# Nanobody mutants against Protein pleiotropic regulatory locus 1 like

The target was Protein pleiotropic regulatory locus 1 like, from Pentapetalae.

Target sequence: MATLTHHKKSVRALAQHPSENCFASASADNIKKFNLPKGEFLHNMLSQQKTIINAMAVNEEGVMVTGGDNGSLWFWDWKSGHNFQQAQTIVQPGSLDSEAGIYAISYDVTGSRLITCEADKTIKMWKEDEMATPETHPVHFKPPKDIRRF

Starting nanobody, numbered sequentially along the chain: QVQLQESGGGLVQPGGSLRLSCAASGDIFDIIRAGWYRQAPGHQRELVAVKFRYGKEDYTESVKGRFTISRDNARKMVYLQMNSLKPEDTAVYYCNARILRYPSGRVYLEQYWGQGTQVTVSS

Structure prediction before any mutation:
């Protein structure tokens, strides 16, 4: 049993790597990675997202997504720690901008769909653009044109 | 910037075997997913096999136990070993890869396709 005290601010998000025995944790200022079972510190990623990170998930490609209290979604390469995509959710009509926060995130089993739970009382399903090419569109996660409510 | 080149297609009798190869070249920082798709005339392109960066593999049901995907990361090669081939495996086979590039200090995640290689299984 161990207690890890590396973060200097509140830790609100956690994601386990789906294939390697390691996990990441996030505070407002950085993301830290640790091995399992020993909990040894591996890697620090300085967060440039400039928000409280409430949620994280990692898929089988090693794409990590971080969801911010300001509604931002950042996509990272787990292995290198590089950010390669930044997106922003849209609050539903009639909601305040302060209701933009992302509170929970999950990838589906294929890793190509992303589900976000949001402060504006919506759940969004985001889908990878499977038809993208480098010439037309970089690979990005996109919300559906028709927002589905459950 | 990145090119995928397939090889190894051809004509084979039912029950035969082929090995497809895909060579990736260009500005490649890492390949985070590589796979094989196929398209028969009048059909949509379908996933055949995929191998993720950390070793997870997945196969469409009709090829499980007969096809094996593998990768050589050092040589940037992706392979599909196709055994016990059936006429319904006849299609153009495409290599697909999701690749991180790192030009000029910025990381890009991009998807690339090869030109395709014909596999024909007929008696």
């Amino acid at each position: 049993m161990a207690t890890l005290t590396h973060h200097k601010k509140s830790v609100r998000a956690l994601a386990q790597h789906p294939s390697e025995n390691c996990f990441a944790s996030a505070s407002a200022d950085n993301i830290k990675k640790f091995n399992l079972p020993k909990g040894e510190f591996l890697h620090n990623m300085l967060s440039q997202q400039k928000t409280i990170i409430n949620a994280m998930a990692v898929n089988e490609e090693g794409v990590m997504v971080t969801g911010g209290d300001n509604g931002s979604l950042w996509f990272w390469d787990w292995k290198s720690g590089h950010n390669f995509q930044q997106a922003q959710t849209i609050v539903q009509p009639g909601s305040l901008d302060s209701e933009a926060g992302i509170y929970a995130i999950s990838y589906d089993v294929t890793g190509s769909r992303l589900i976000t739970c949001e402060a504006d009382k919506t759940i969004k399903m985001w889908k990878e653009d499977e038809m993208a090419t480098p010439e037309t569109h970089p690979v990005h996660f996109k919300p559906p044109k028709d927002i589905r409510r459950f | 910037q990145v090119q995928l080149q397939e090889s190894g297609g051809g004509l084979v009798q039912p029950g035969g075997s082929l090995r497809l190869s895909c060579a990736a070249s260009g500005d490649i920082f890492d390949i985070i997913r590589a796979g094989w798709y196929r398209q028969a005339p009048g059909h949509q392109r379908e996933l055949v096999a995929v191998k993720f960066r950390y070793g997870k593999e997945d196969y469409t049901e009709s090829v499980k136990g007969r096809f094996t995907i593998s990768r050589d990361n050092a040589r940037k090669m992706v392979y599909l070993q196709m055994n016990s081939l059936k006429p319904e495996d006849t299609a153009v086979y495409y290599c697909n890869a999701r690749i991180l590039r790192y030009p000029s200090g910025r990381v890009y995640l991009e998807q690339y396709w090869g030109q395709g290689t014909q596999v024909t299984v007929s008696s």

All structures and binding outcomes here were predicted by computation, not measured in an assay.

## Ile32Leu

Ile32Leu likely made the nanobody bind more tightly than the starting design. This CDR1 side chain rested against target Glu61 before and after, and binder Tyr54 now reached Glu61 as well. Leucine branches farther from the backbone than isoleucine, which may have let the neighboring loops settle better around the glutamate. The mutant became the best design so far.

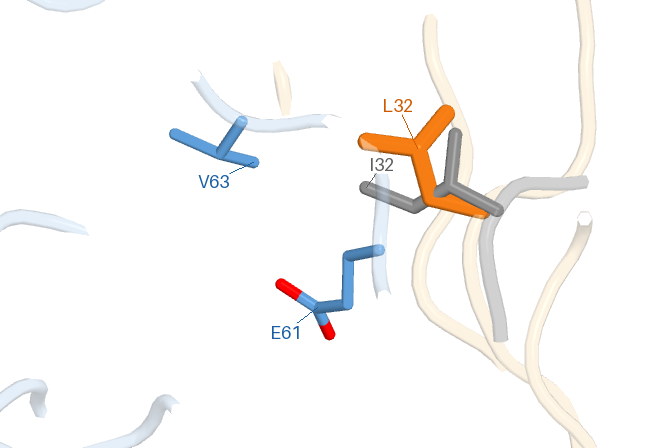
Ile32Leu near target Glu61 and Val63, with the old side chain gray, the new one orange and target residues blue. The close-ups each come from a single predicted structure, whose polar contacts are dashed; only those that persist from model to model count as bonds in the text.

## Tyr54Thr+Arg98Tyr+Arg106Met

With Tyr54Thr+Arg98Tyr+Arg106Met, the predicted hold on the target was far looser than that of the best design so far. In CDR2, Tyr54 had covered target His17, Ser19, Glu20, Glu61 and Gly62, whereas the small threonine only grazed Glu60. In CDR3, Arg98Tyr removed salt bridges to target Glu61 and Glu128, and Arg106Met gave up a faint contact with target Phe84. Binder Leu109 also lost its backbone hydrogen bond to target Val139. Lost ring surface and lost charge were both plausible causes.

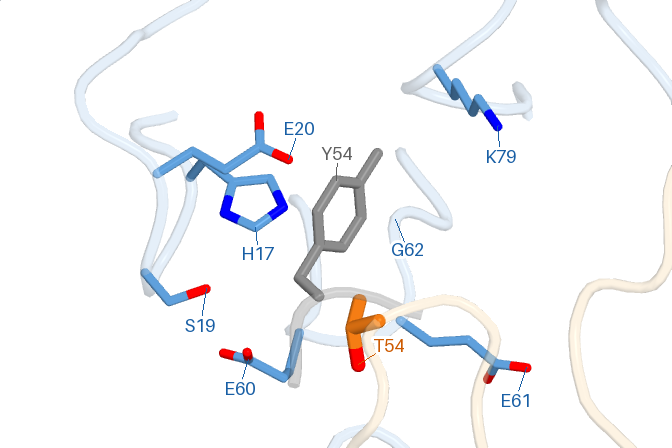
Tyr54Thr beside target His17, Ser19, Glu20, Glu60, Glu61 and Gly62.

## Leu100Pro+Arg106Tyr+Gln111Tyr

Predicted affinity was severely compromised by Leu100Pro+Arg106Tyr+Gln111Tyr, and the binder could not be placed reliably on the target. Within CDR3, Leu100 had leaned on target Asp77, while Arg106 and Gln111 made only glancing contacts. Proline restricts the backbone and might have distorted the loop, but its effect was not separated from those of the tyrosines.

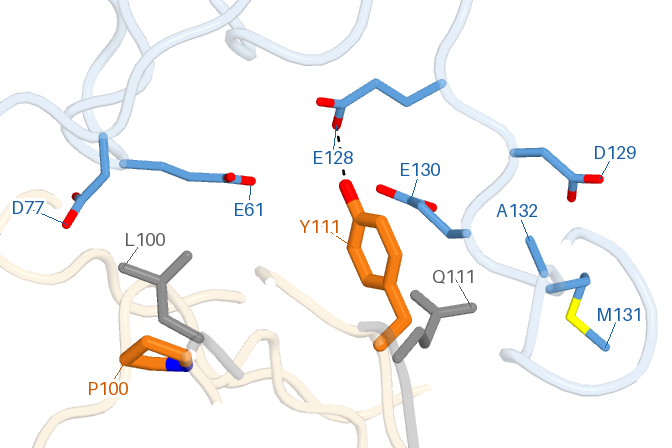
Gln111Tyr and Leu100Pro with target Glu61, Asp77 and the stretch from Glu128 to Ala132.

## Asp30Leu+Tyr54Phe+Leu100Gln

Asp30Leu+Tyr54Phe+Leu100Gln was a large predicted loss for binding and left the binding mode uncertain. The mutations removed the CDR1 charge that paired with target Lys79, stripped the hydroxyl from the ring near target Glu20, and made the side chain against target Asp77 polar. Any of these could have contributed.

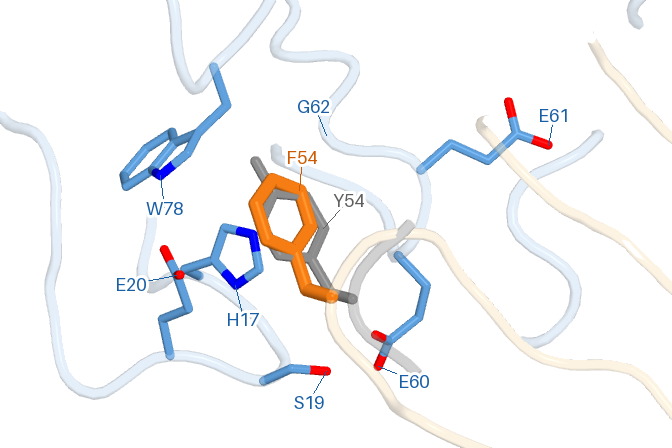
Tyr54Phe among target His17, Ser19, Glu20, Glu61 and Gly62.

## Arg53Val+Glu110Thr+Gln111Val

The Arg53Val+Glu110Thr+Gln111Val mutant was expected to associate far less readily than the best design so far, and no dependable complex emerged. Arg53 in CDR2 had formed a salt bridge with target Asp77 and a hydrogen bond to the backbone of target Glu61, and valine's side chain can do neither. That made it a reasonable suspect, although Glu110Thr also replaced a residue lying against target His137, and Gln111Val a peripheral one.

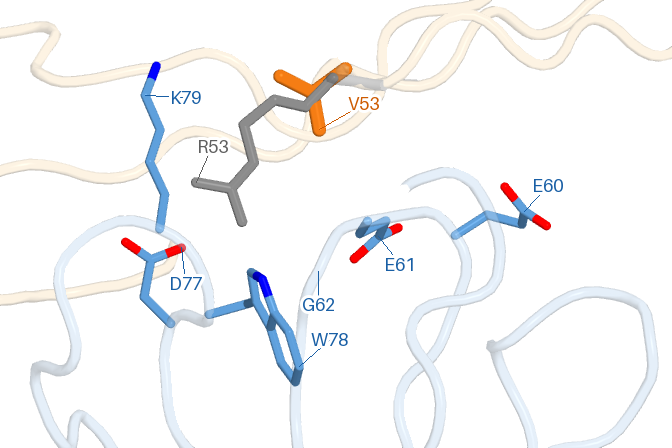
Arg53Val near target Glu61, Asp77, Trp78 and Lys79.

## Leu32His+Arg33Tyr+Tyr54Asn

Leu32His+Arg33Tyr+Tyr54Asn likely made a much looser binder, whose position on the target was unresolved. All three original side chains had touched target Glu61, and Arg33 in CDR1 had formed salt bridges with both Glu61 and Glu128. Losing that positive charge while shrinking residue 54 probably left this acidic region poorly matched.

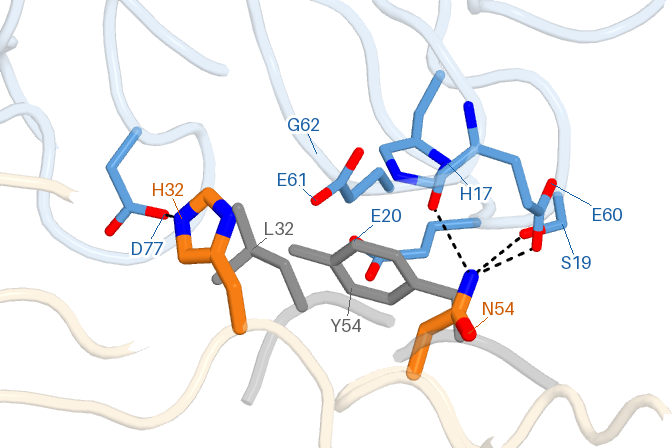
Tyr54Asn and Leu32His with target His17, Glu20, Glu61, Gly62 and Asp77.

## Glu110Asn

After Glu110Asn, the modelled hold on the target was neither tighter nor looser. The glutamate had rested on target His137, while the shorter, neutral asparagine only brushed His137, Pro138 and Val139. Binder Tyr112 lost its contact with His137 too, suggesting that packing there contributed little. The Ile32Leu mutant remained the best design so far.

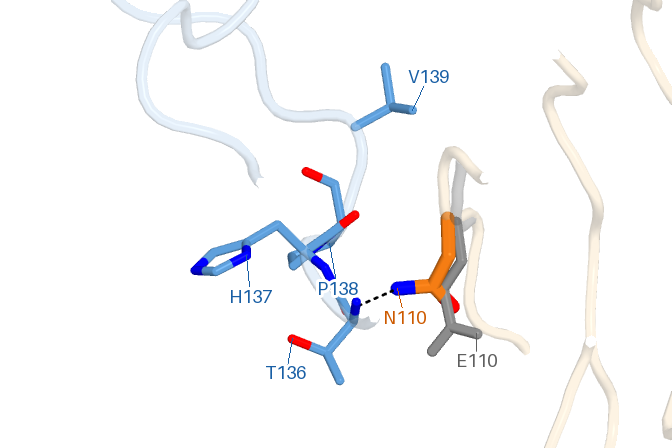
Glu110Asn alongside target His137, Pro138 and Val139.

## Leu100Thr+Val107Gln+Leu109Ile

Computed affinity fell with Leu100Thr+Val107Gln+Leu109Ile. In CDR3, Thr100 no longer reached target Asp77, and Gln107 exchanged valine's contact with target His82 for hydrogen bonds to Asp77 and Ser80. Ile109 stayed on target Phe84 but lost both the packing and the backbone hydrogen bond with Val139. The new polar contacts apparently did not make up for what the loop gave up.

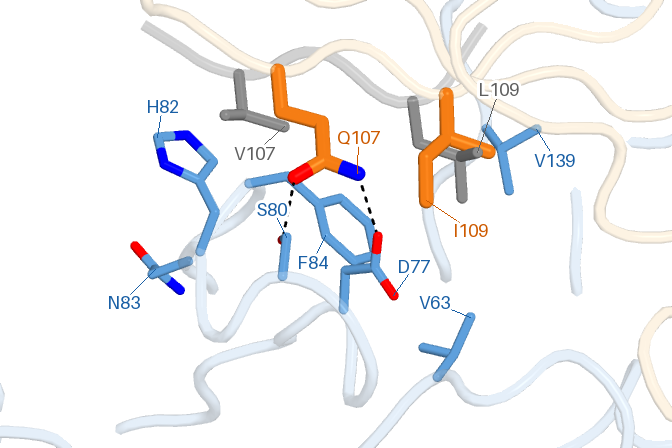
Val107Gln and Leu109Ile with target Asp77, Ser80, His82, Phe84 and Val139.

## Val107His+Leu109Phe+Glu110Tyr

Val107His+Leu109Phe+Glu110Tyr was a predicted loss for binding. The new rings all found partners on the target: His107 met His82 and Phe84, Phe109 met Phe84 and Glu128, and Tyr110 lay on Thr133 and Pro134 while hydrogen bonding to the backbone of His137 and Val139. However, the binder shifted, residue 109 lost its backbone bond to target Val139, and binder Tyr102 left target His82. The added bulk may have pushed CDR3 out of a better arrangement.

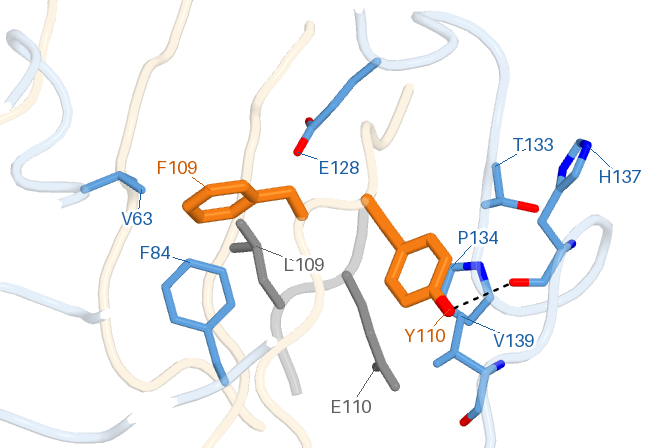
Glu110Tyr and Leu109Phe with target Phe84, Glu128, Pro134, His137 and Val139.

## Arg106Phe

The Arg106Phe mutant was expected to associate less readily than the best design so far. This CDR3 arginine had only skimmed target Phe84, and phenylalanine found no lasting partner. So small a change in contacts did not explain the decline.

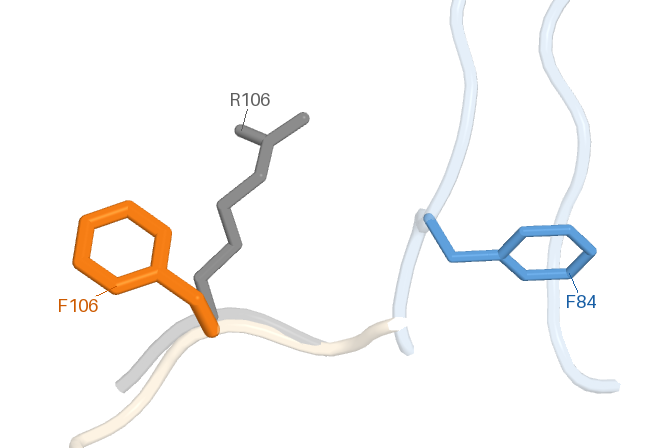
Arg106Phe near target Phe84.

## Arg53Leu+Glu110Asn+Tyr112Gln

Arg53Leu+Glu110Asn+Tyr112Gln likely loosened binding greatly, with no trustworthy placement on the target. Glu110Asn had been neutral alone, even though it cost Tyr112 its contact with target His137. Suspicion therefore fell mainly on Arg53Leu, which removed the side chain linking target Asp77 and the Glu61 backbone, though Tyr112Gln could not be excluded.

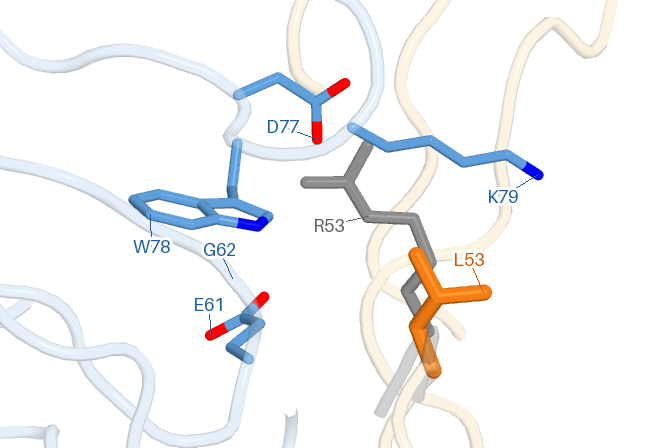
Arg53Leu beside target Glu61, Asp77 and Lys79.

## Tyr54Trp+Glu110Asn+Tyr112Phe

With Tyr54Trp+Glu110Asn+Tyr112Phe, the predicted hold on the target became tighter. Trp54 kept tyrosine's contacts with target His17, Ser19, Glu20 and Gly62, left Glu61, and extended to Trp78 and Lys79. Asn110 and Phe112 both gave up packing against target His137. The larger indole, spanning neighboring target loops, was the likeliest source of the gain, but it was not tested apart from the others. All three mutations joined Leu32 in the best design so far.

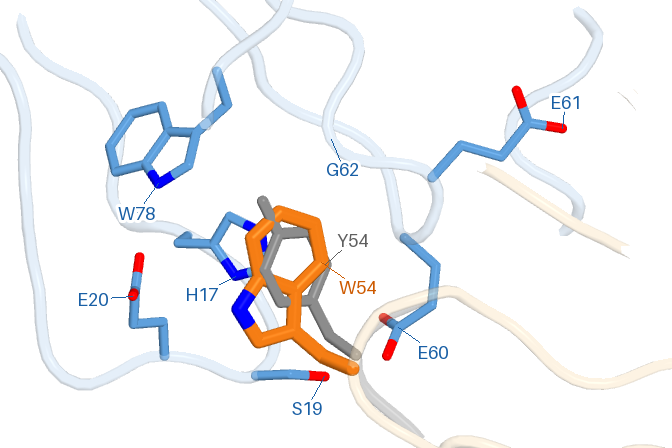
Tyr54Trp among target His17, Ser19, Glu20, Gly62 and Trp78.

## Arg53Tyr

Arg53Tyr sharply compromised predicted affinity relative to the new best design, and the complex could no longer be modelled with confidence. Arginine had paired with target Asp77, bonded to the Glu61 backbone and lain along Lys79. This single mutation showed that the position mattered on its own. As with valine and leucine, the replacement probably lacked the necessary combination of reach and positive charge.

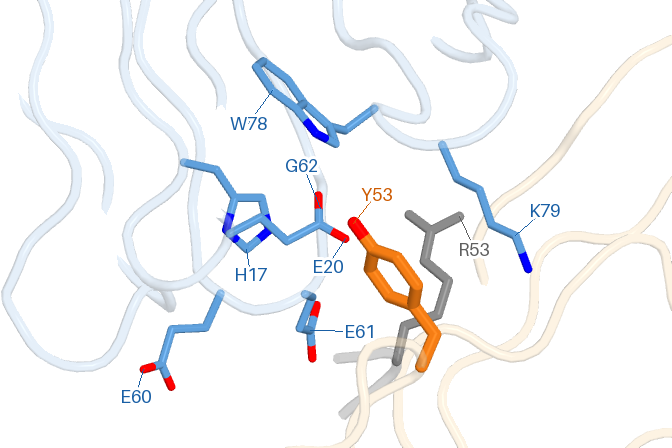
Arg53Tyr near target Glu61, Gly62, Trp78 and Lys79.

## Leu32Lys

Leu32Lys was a large predicted loss for binding. Lysine kept the contact with target Glu61 and added a salt bridge to target Asp77. Meanwhile, binder Arg53 lost its bonds to Asp77 and the Glu61 backbone and sat close to the like charge of target Lys79, which also lost its pairing with binder Asp30. The lysine appeared to compete for an acid that already had a partner, upsetting the surrounding network.

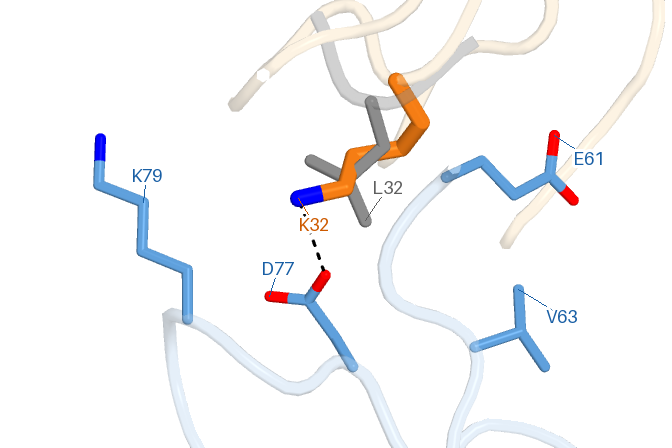
Leu32Lys with target Glu61, Val63, Asp77 and Lys79.

## Arg98Tyr

The Arg98Tyr mutant was expected to associate far less readily than the best design so far. Arginine had formed salt bridges with target Glu61 and Glu128 and touched Val139, whereas tyrosine only lay against Glu128 and hydrogen bonded to it. Binder Leu109 lost its backbone bond to target Val139, as in the earlier triple mutant containing Arg98Tyr. A neutral hydroxyl seemed a poor substitute for a positive charge shared between acids.

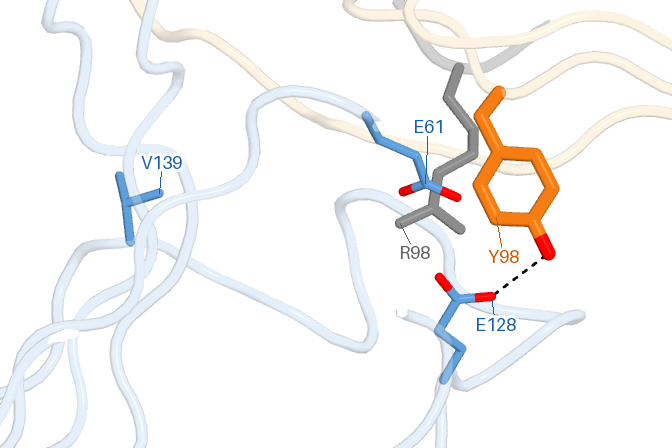
Arg98Tyr beside target Glu61, Glu128 and Val139.

## The overall best design

The best design carried Ile32Leu+Tyr54Trp+Glu110Asn+Tyr112Phe. It was predicted to bind far better than the starting nanobody, with a confidently modelled interface.

Final sequence: QVQLQESGGGLVQPGGSLRLSCAASGDIFDILRAGWYRQAPGHQRELVAVKFRWGKEDYTESVKGRFTISRDNARKMVYLQMNSLKPEDTAVYYCNARILRYPSGRVYLNQFWGQGTQVTVSS

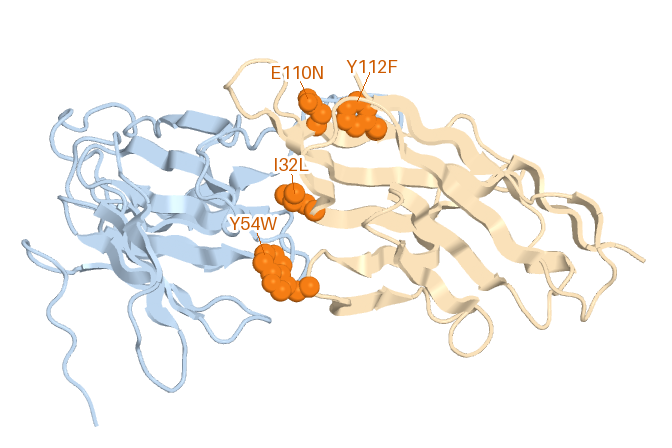
The whole final complex, with the target pale blue, the binder pale orange and the side chains that differ from the start as orange spheres.

## What the predictions favored against this target

The predictions favored arginines facing the target's acidic residues: binder Arg53 for Asp77 and the Glu61 backbone, and binder Arg98 for Glu61 and Glu128. Replacing either alone with tyrosine was very costly. Binder Arg33 against Glu61 and binder Asp30 against Lys79 completed the charged network, although both were changed only in combinations.

Around that network, the models preferred leucine at binder position 32 and a large aromatic at 54, with tryptophan in the best design. In CDR3, they supported keeping Leu100 against target Asp77, Val107 against His82, and Leu109 against Phe84 and Val139, again on evidence from combined mutations. The backbone bond from Leu109 to target Val139 was lost in several poorer mutants and appeared worth preserving. Binder positions 110 and 112 tolerated asparagine and phenylalanine.

The predictions argued against lysine at binder position 32, phenylalanine at 106, and several bulky rings at once along CDR3. New hydrogen bonds and salt bridges did not pay off in mutants that also lost established ones.